# Sequence variants of a two-helix minibinder against a DUF985 domain-containing protein from Actiniaria

The surface that the binder covers is a largely greasy, aromatic patch of the target, edged by charged and polar groups. The target is a DUF985 domain-containing protein from sea anemones (Actiniaria), and the binder is a 63-residue minibinder: two helices and a short C-terminal tail. Both the structures and the effect of each sequence change are computed, the latter inferred from how a structure prediction model rates the interface; nothing here is measured.

Target sequence: MARNKGEELIKKLNLEPHPYGGYYRPLHRSVECVAPADGRGPRSATTSIYLVMQHGDIDPWHRMKSEETFFYHKGCSLRLYILTDDGKLDSRVVGDGMSYEDASFAVVIPANTWFAGELAHEDADSYGFFSVSVSPGFDFSDSEIGKSDMLCELYPIHSEILKRLELKPQPESQDKDESAE

Starting binder sequence: SRRARRNLYILLSDLYQELQKEKEKYEKKAKKNGDDSDDLDAIDALEEAQAIIEAIYYEFFRY

This is the structural model for those sequences.
């Protein structure tokens, strides 16, 4: 059996499926709390996860009320697409800056910023291994999925990539051996 | 299953955001017309529903 390095890493770190796709594991949640200036209530000072993305996985369009920092560890680079305040689409690469001039070992996504990502600089066995910190720490109420209908109304010039990296429901399998539950 | 978890997350997120939009409508009405008790009751009910959605989220997704 051909060995997938991403699958080995998922098993080694005991990662769980991420709702977006890919695999993750909570790494840290600070016991220190802060009161964010926007009045959303107390939050952990920071949270972090491990994240592994495999071929075909995406980090779909979303935004957080907190800052997200991506740290490169191993494998393929991650290309992040960022909608800036002036409506432009920026691109940043999280990866080995010693191997790729356009890569940074760490990239910060500003608070309240729509972004999405996909693996870059990949081959057939591609995976990417990252950590992601959220400061102030993650809370479900701080997260919003970017719907392509809404985002395309706001940024019509970018509609192709907004639609391509949208989080969509996964259709049910057509296989006859699927159990009835 | 991965499909079920993805679809559940989308449903929870979508419902949360719909409740948020509705809550914001009542928040605007309360600011414009003063703090009407019916508007405040609606805001409280919508926040309670959002808290239930968050509780469901944390049953299935660790962070």
């Amino acid at each position: 059996m051909a060995r997938n390095k991403g699958e080995e890493l998922i098993k080694k770190l005991n990662l769980e499926p991420h709702p977006y796709g890919g695999y993750y594991r909570p790494l840290h949640r600070s016991v220190e709390c802060v009161a964010p200036a926007d009045g959303r209530g107390p939050r952990s000072a920071t949270t972090s996860i491990y994240l592994v993305m495999q071929h075909g996985d995406i980090d779909p369009w979303h935004r957080m009320k907190s800052e997200e920092t991506f740290f490169y560890h191993k494998g393929c680079s991650l290309r992040l697409y960022i909608l800036t305040d002036d409506g432009k689409l920026d691109s940043r690469v999280v990866g080995d800056g010693m191997s790729y001039e356009d890569a940074s070992f760490a990239v910060v996504i500003p608070a309240n910023t729509w972004f999405a990502g996909e693996l870059a600089h990949e081959d057939a066995d591609s995976y990417g291994f990252f950590s992601v910190s959220v400061s102030p720490g993650f809370d479900f109420s701080d997260s919003e999925i970017g719907k392509s209908d809404m985002l395309c109304e706001l940024y019509p010039i970018h509609s192709e990539i907004l639609k391509r990296l949208e989080l969509k429901p996964q259709p049910e399998s057509q296989d006859k051996d699927e159990s009835a539950e | 299953s991965r499909r079920a978890r993805r679809n559940l997350y989308i449903l929870l997120s979508d419902l949360y955001q719909e409740l948020q939009k509705e809550k914001e409508k009542y928040e605007k009405k309360a600011k414009k017309n003063g703090d009407d008790s019916d508007d405040l009751d609606a805001i409280d009910a919508l926040e309670e529903a959002q808290a239930i959605i968050e509780a469901i989220y944390y049953e299935f997704f660790r962070y």

In the starting model, three target stretches form the site: Pro19 to Arg29, Phe138 to Lys147, and Leu167 to Glu172. Binder helix 1 runs across all three, helix 2 leans on target Phe138 and Phe140, and the tail reaches target Pro19, Tyr24, Ile49 and Arg29. Each variant below is compared with the incumbent, the best design so far, which at first is the starting design.

Variant 1. The swaps are Tyr57→Phe + Phe61→Ser. Tyr57, on helix 2, lies against target Phe138 and Phe140; Phe61, in the tail, covers target Pro19. The pair is computed to be unfavorable, and the incumbent stays. Phe57 keeps only Phe140, while Ser61 offers just a backbone hydrogen bond to Tyr24. Small, polar Ser probably leaves Pro19 poorly covered, though the two swaps are not separated.

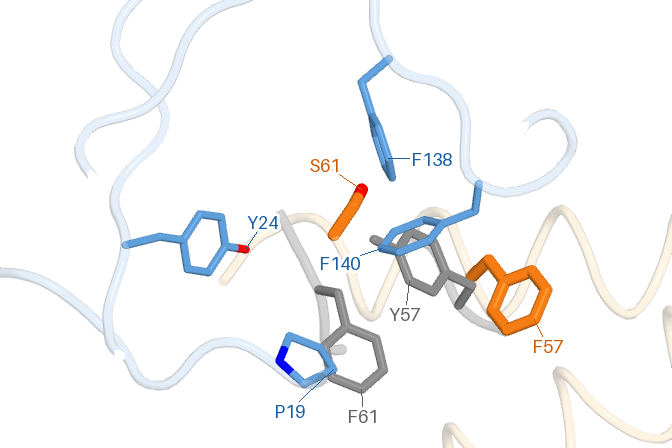
Close-up of Tyr57→Phe and Phe61→Ser near target Pro19, Tyr24, Phe138 and Phe140, with the old side chains gray, the new ones orange and the target's residues blue. Only one of the repeated predictions is pictured each time, with dashes for its possible hydrogen bonds; some don't hold up in repeat predictions, and the text doesn't count them.

Variant 2. Asn7→Tyr + Leu12→Tyr changes two helix 1 positions. Asn7 sits on target Pro169, and its side chain hydrogen-bonds to the backbone of Gln170; Leu12 only grazes Phe140. This variant is computed to be unfavorable and is not carried forward. Tyr7 still covers Pro169 but loses the hydrogen bond, which may matter, and Tyr12 touches no more than Leu12 did.

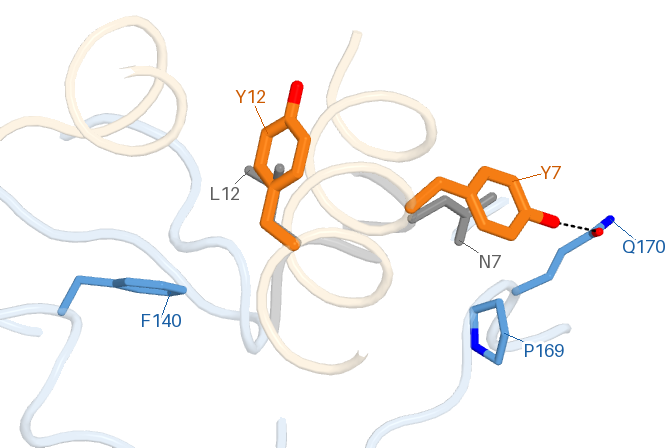
Close-up of Asn7→Tyr and Leu12→Tyr near target Phe140, Pro169 and Gln170.

Variant 3. Here Leu12→Tyr returns, joined by Tyr63→Leu at the end of the tail. Tyr63 rests on target Tyr24, Ile49 and Phe138, and its backbone hydrogen-bonds to Arg29. Again the result is computed to be unfavorable, so the incumbent holds. Leu63 keeps the backbone bond but loses Ile49, plausibly because it is smaller and lacks the aromatic ring. Tyr12 could also contribute.

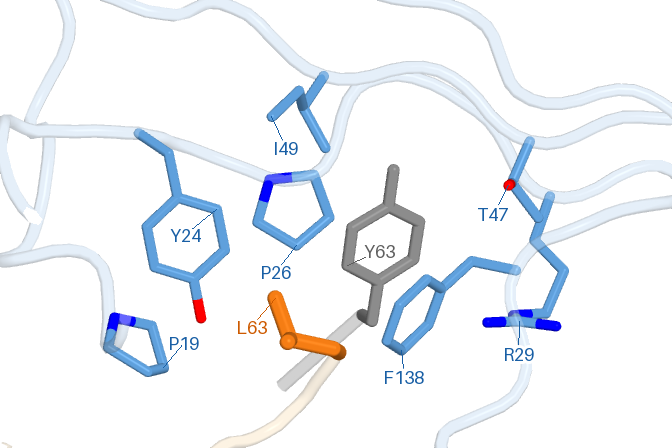
Close-up of Tyr63→Leu near target Pro19, Tyr24, Pro26, Arg29, Thr47, Ile49 and Phe138.

Variant 4. Arg5→Lys + Tyr57→Met pairs a helix 1 residue that has no steady target contact with the helix 2 Tyr that lies on target Phe138 and Phe140. The variant is computed to be neither favorable nor unfavorable, about level with the incumbent, which is kept. Met57 holds Phe140 but not Phe138, and Lys5 barely meets Pro19. Flexible, greasy Met may be an adequate substitute for Tyr beside Phe140.

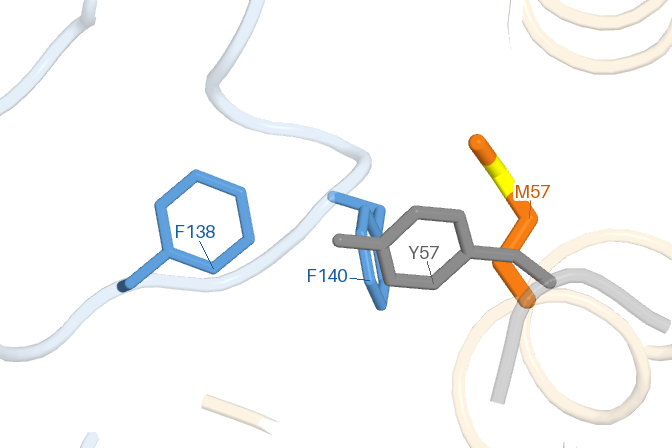
Close-up of Tyr57→Met near target Phe138 and Phe140.

Variant 5. The swaps are Ile10→Tyr on helix 1 and Tyr57→Leu on helix 2. Ile10 nestles against target Leu167, Lys168 and Pro169, and Tyr57 against Phe138 and Phe140. Together they are computed to be unfavorable, and the design is dropped. Tyr10 touches the same three residues, Leu57 keeps only Phe140, and neighboring Tyr9 loses its hydrogen bond to target Tyr20. The bulkier Tyr10 may disturb its surroundings, but the contacts do not settle which swap costs more.

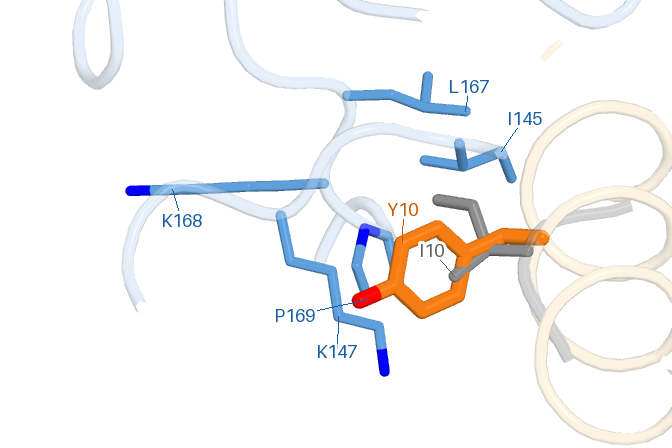
Close-up of Ile10→Tyr near target Ile145, Lys147, Leu167, Lys168 and Pro169.

Variant 6. Tyr9→Trp + Gln17→Glu alters the middle of helix 1. Tyr9 is a hub, touching target Pro19, Tyr20, Phe140, Ile145 and Leu167 and hydrogen-bonding to Tyr20; Gln17 lies along Glu144. Computed to be unfavorable, the pair leaves the incumbent in place. Trp9 keeps Pro19 and Tyr20 and gains Phe138, but loses the rest, and Glu17 brings a negative charge close to Glu144. That repulsion is a likely part of the cost.

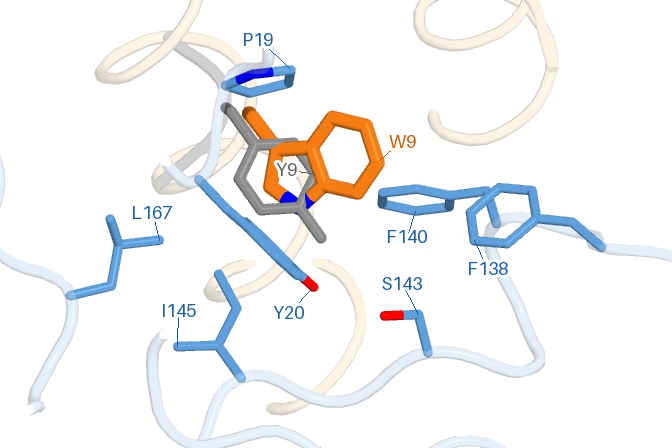
Close-up of Tyr9→Trp near target Pro19, Tyr20, Phe138, Phe140, Ser143, Ile145 and Leu167.

Variant 7. Tyr57→Met + Phe61→Ile works on helix 2 and the tail, where Tyr57 meets target Phe138 and Phe140 and Phe61 meets Pro19. This variant is computed to be favorable and becomes the new incumbent. Met57 keeps Phe140, while Ile61 touches His18, Pro19, Tyr24 and Phe140. A compact, greasy side chain at 61 seems to suit this mixed pocket, although Met57 may share the credit. Tyr9 gives up some contacts, including its hydrogen bond to Tyr20.

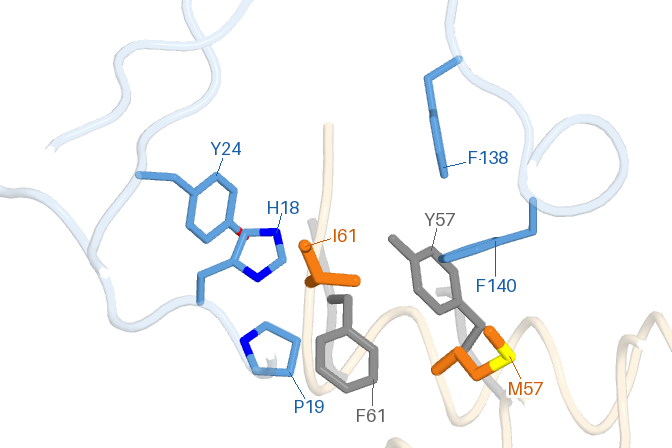
Close-up of Tyr57→Met and Phe61→Ile near target His18, Pro19, Tyr24, Phe138 and Phe140.

Variant 8. Arg6→Phe + Gln17→Tyr returns to helix 1. In the new incumbent, the Arg6 side chain hydrogen-bonds to the backbone of target Tyr20 and Lys168; that of Gln17 does the same at Ile145 and also lies on Glu144. The change is computed to be unfavorable, and the incumbent remains. Phe6 spreads over Pro17, His18, Pro19 and Gln170, and Tyr17 hydrogen-bonds to Glu144. The new greasy contacts apparently do not repay the lost polar ones.

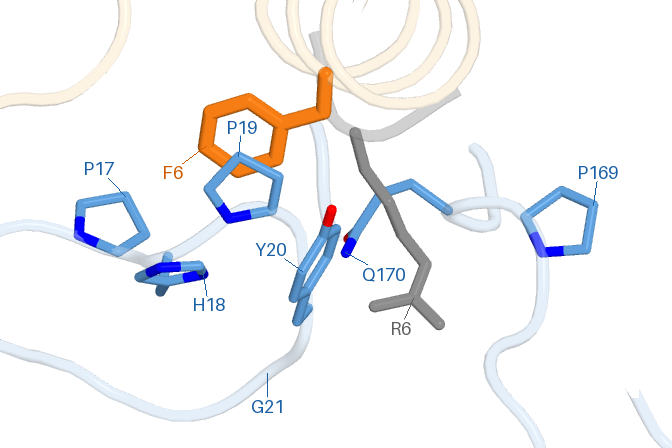
Close-up of Arg6→Phe near target Pro17, His18, Pro19, Tyr20, Gly21, Pro169 and Gln170.

Variant 9. Arg5→Lys + Glu54→Val combines the quiet helix 1 position with a helix 2 residue. Glu54 lies on target Phe140, with its negative charge close to that of Asp139. The pair is computed to be favorable and replaces the incumbent. Val54 covers Phe140 and Ser141, and Lys5 just reaches Pro19. Removing a like charge and placing a greasy side chain by Phe140 is the probable gain, though Lys5 is not ruled out.

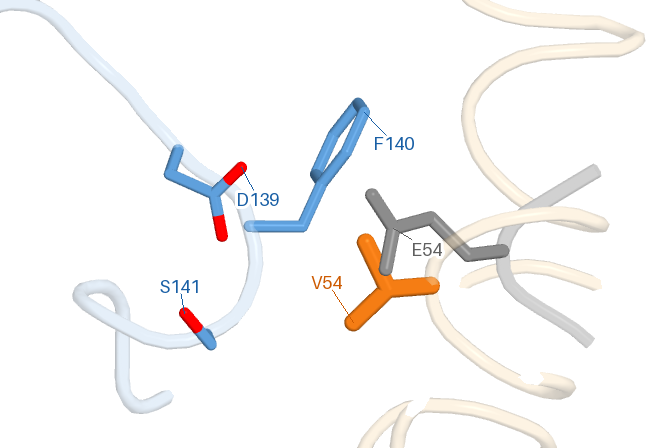
Close-up of Glu54→Val near target Asp139, Phe140 and Ser141.

Variant 10. The swaps are Tyr16→Asp on helix 1 and Tyr63→Val in the tail. Tyr16 leans on target Ser141; Tyr63 hydrogen-bonds to His18, touches Tyr24, Ile49, Phe138 and Phe140, and bonds through its backbone to Arg29. The outcome is computed to be unfavorable, leaving the incumbent unchanged. Asp16 makes no steady contact, and Val63 retains only Phe138 and Phe140. Val is probably too small to span what Tyr63 covers.

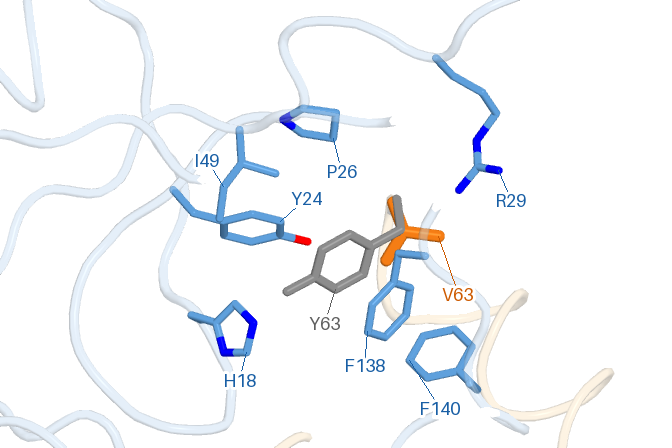
Close-up of Tyr63→Val near target His18, Tyr24, Pro26, Arg29, Ile49, Phe138 and Phe140.

Variant 11. Ile52→Val + Phe60→Lys changes two helix 2 residues, neither in steady contact with the target. No real difference is computed, favorable or unfavorable, and the incumbent is retained. The new residues also stay clear of the target. Elsewhere Lys5 gains a salt bridge with target Glu16, while Val54 loses Phe140. Positions this far from the interface would be expected to matter little.

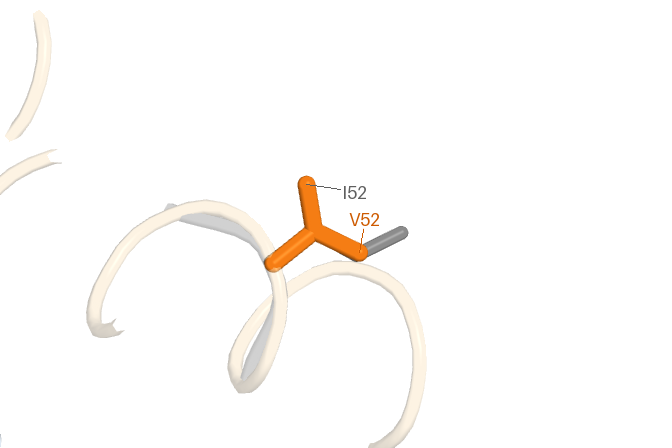
Close-up of Ile52→Val, with no target residue close enough to be drawn.

Variant 12. Ser13→Asp + Arg62→Gly touches helix 1 and the tail. Ser13 sits on target Ile145; Arg62 forms a salt bridge with Glu16, covers Pro26, and hydrogen-bonds through its backbone to Tyr24. Once more the change is computed to be unfavorable, and it is not adopted. Asp13 adds a hydrogen bond to the backbone of Ile145, but Gly62 scarcely meets the target. Losing the positive charge opposite Glu16 is the likelier cost.

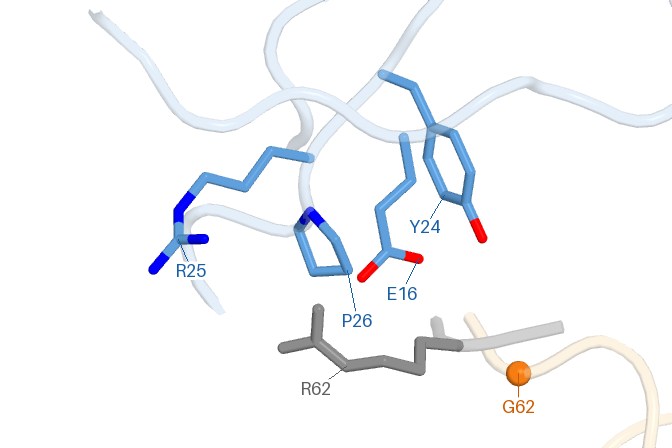
Close-up of Arg62→Gly near target Glu16, Tyr24, Arg25 and Pro26.

Variant 13. Asn7→Val + Arg62→Gly repeats the tail swap beside a new helix 1 partner. Asn7 again covers target Pro169 and hydrogen-bonds to the backbone of Gln170, and Arg62 again pairs with Glu16. It too is computed to be unfavorable; the incumbent stands. Val7 keeps Pro169 alone, and Gly62 keeps the backbone bond to Tyr24 but not the salt bridge. Both swaps remove polar contacts, so either could be responsible.

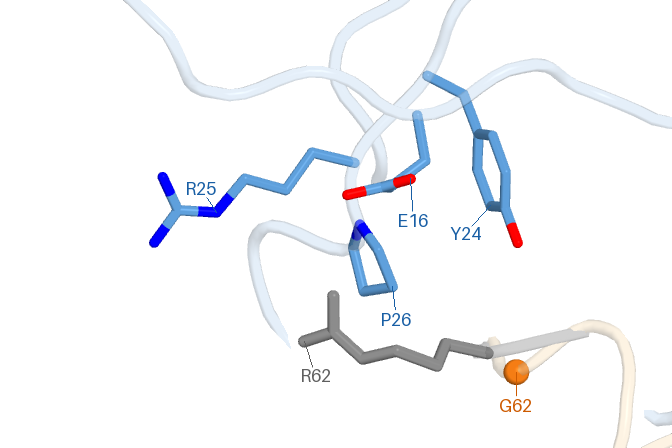
Close-up of Arg62→Gly, in the variant with Asn7→Val, near target Glu16, Tyr24, Arg25 and Pro26.

Variant 14. Arg6→Met + Lys28→Arg are both on helix 1. Arg6 hydrogen-bonds to the backbone of target Pro19, Tyr20 and Lys168 and lies on Pro19 and Leu167; Lys28 has no steady contact. The prediction is a tie, computed to be neither favorable nor unfavorable, and the incumbent is kept. Met6 trades those hydrogen bonds for contact with Pro19, Tyr20, Leu167 and Gln170. Its greasy reach may offset the lost polarity.

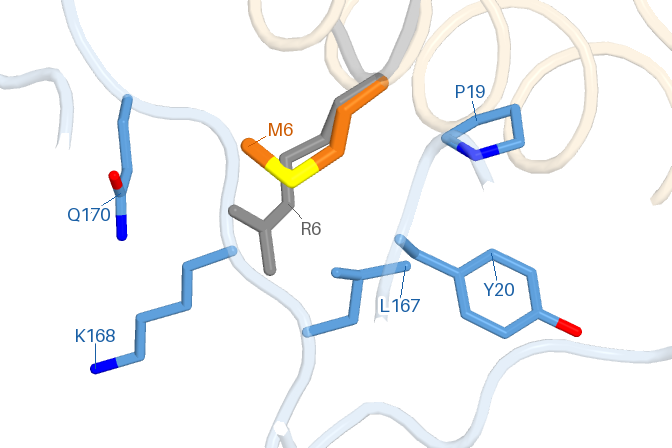
Close-up of Arg6→Met near target Pro19, Tyr20, Leu167, Lys168 and Gln170.

Variant 15. The swaps are Arg3→Lys, near the start of helix 1, and Met57→Gln on helix 2. Arg3 lies along target Gln170 and Glu172, and Met57 against Phe140. This combination is computed to be unfavorable and goes no further. Lys3 gains a salt bridge with Asp175 and a hydrogen bond to the backbone of Pro171, while Gln57 still touches Phe140. Polar Gln may suit that aromatic ring less well than Met, but the contacts alone do not explain the result.

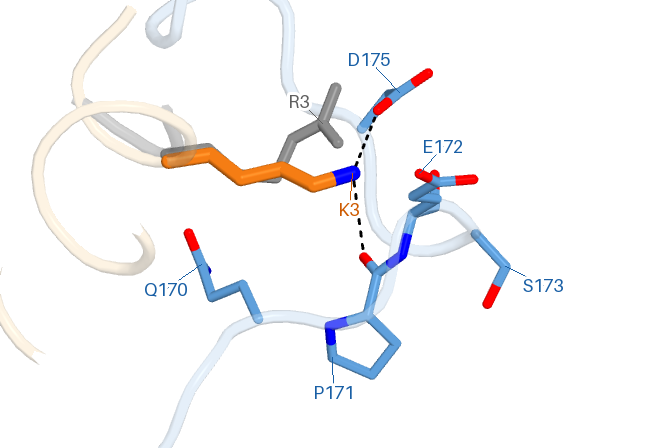
Close-up of Arg3→Lys near target Gln170, Pro171, Glu172, Ser173 and Asp175.

Variant 16. Arg2→His + Tyr9→Phe changes two helix 1 contacts. Arg2 touches target Pro17, Gly21 and Tyr23 and hydrogen-bonds to the backbone of Gly22; Tyr9 covers Tyr20, Phe140 and Ile145. The pair is computed to be strongly unfavorable, and the incumbent survives. His2 retains only Pro17, while Phe9 gains Pro19 but loses Ile145. His2 is shorter than Arg, which may explain its lost reach; the share due to Phe9 is unknown.

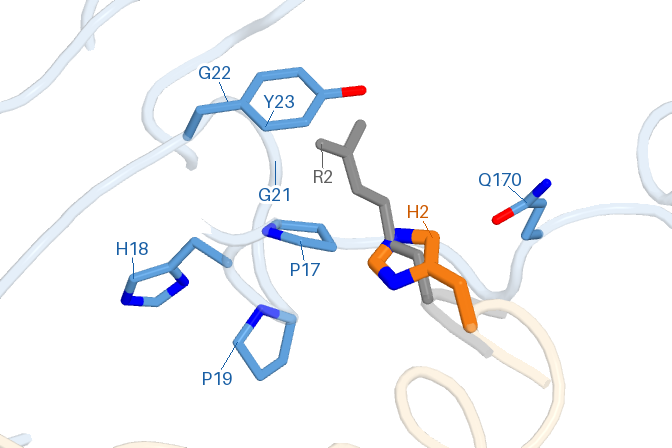
Close-up of Arg2→His near target Pro17, His18, Pro19, Gly21, Gly22, Tyr23 and Gln170.

The best design overall is therefore the one from variant 9, carrying Arg5→Lys, Glu54→Val, Tyr57→Met and Phe61→Ile. It is computed to be far more favorable than the starting design.

Final binder sequence: SRRAKRNLYILLSDLYQELQKEKEKYEKKAKKNGDDSDDLDAIDALEEAQAIIVAIMYEFIRY

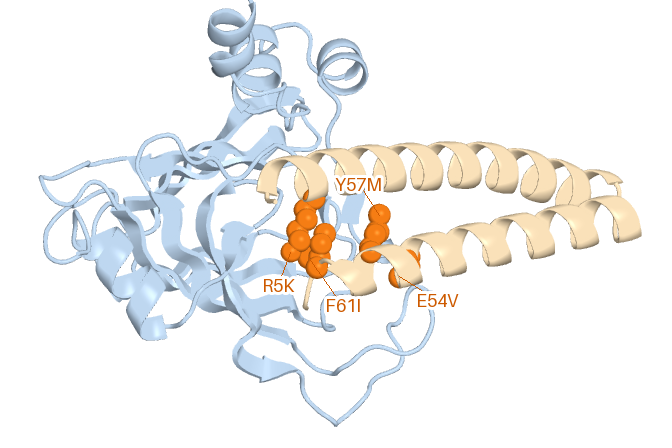
The whole final complex, with the target pale blue, the binder pale orange, and the side chains that differ from the start shown as orange spheres.

What this target wants, as far as the predictions go, is a greasy center with polar anchors around it. Beside target Phe140, they favor Val at 54 and Met at 57, with Ile at 61 also reaching Pro19; Phe, Leu and Gln at 57 all appear in unfavorable pairs. Tyr is favored at 9 and 63, where every replacement tried comes out worse, always with a second swap present. Around the rim, the predictions favor keeping Arg2 by Gly22, Asn7 by Gln170, and Arg62 opposite Glu16. Position 6 tolerates Met as well as Arg, but Phe there falls in an unfavorable pair. Things to avoid are negative charge near target Asp139 or Glu144, small residues at the tail positions that cover the target, and added bulk at 10 or 12. Because every variant carries two swaps, these lessons remain tentative for any single position.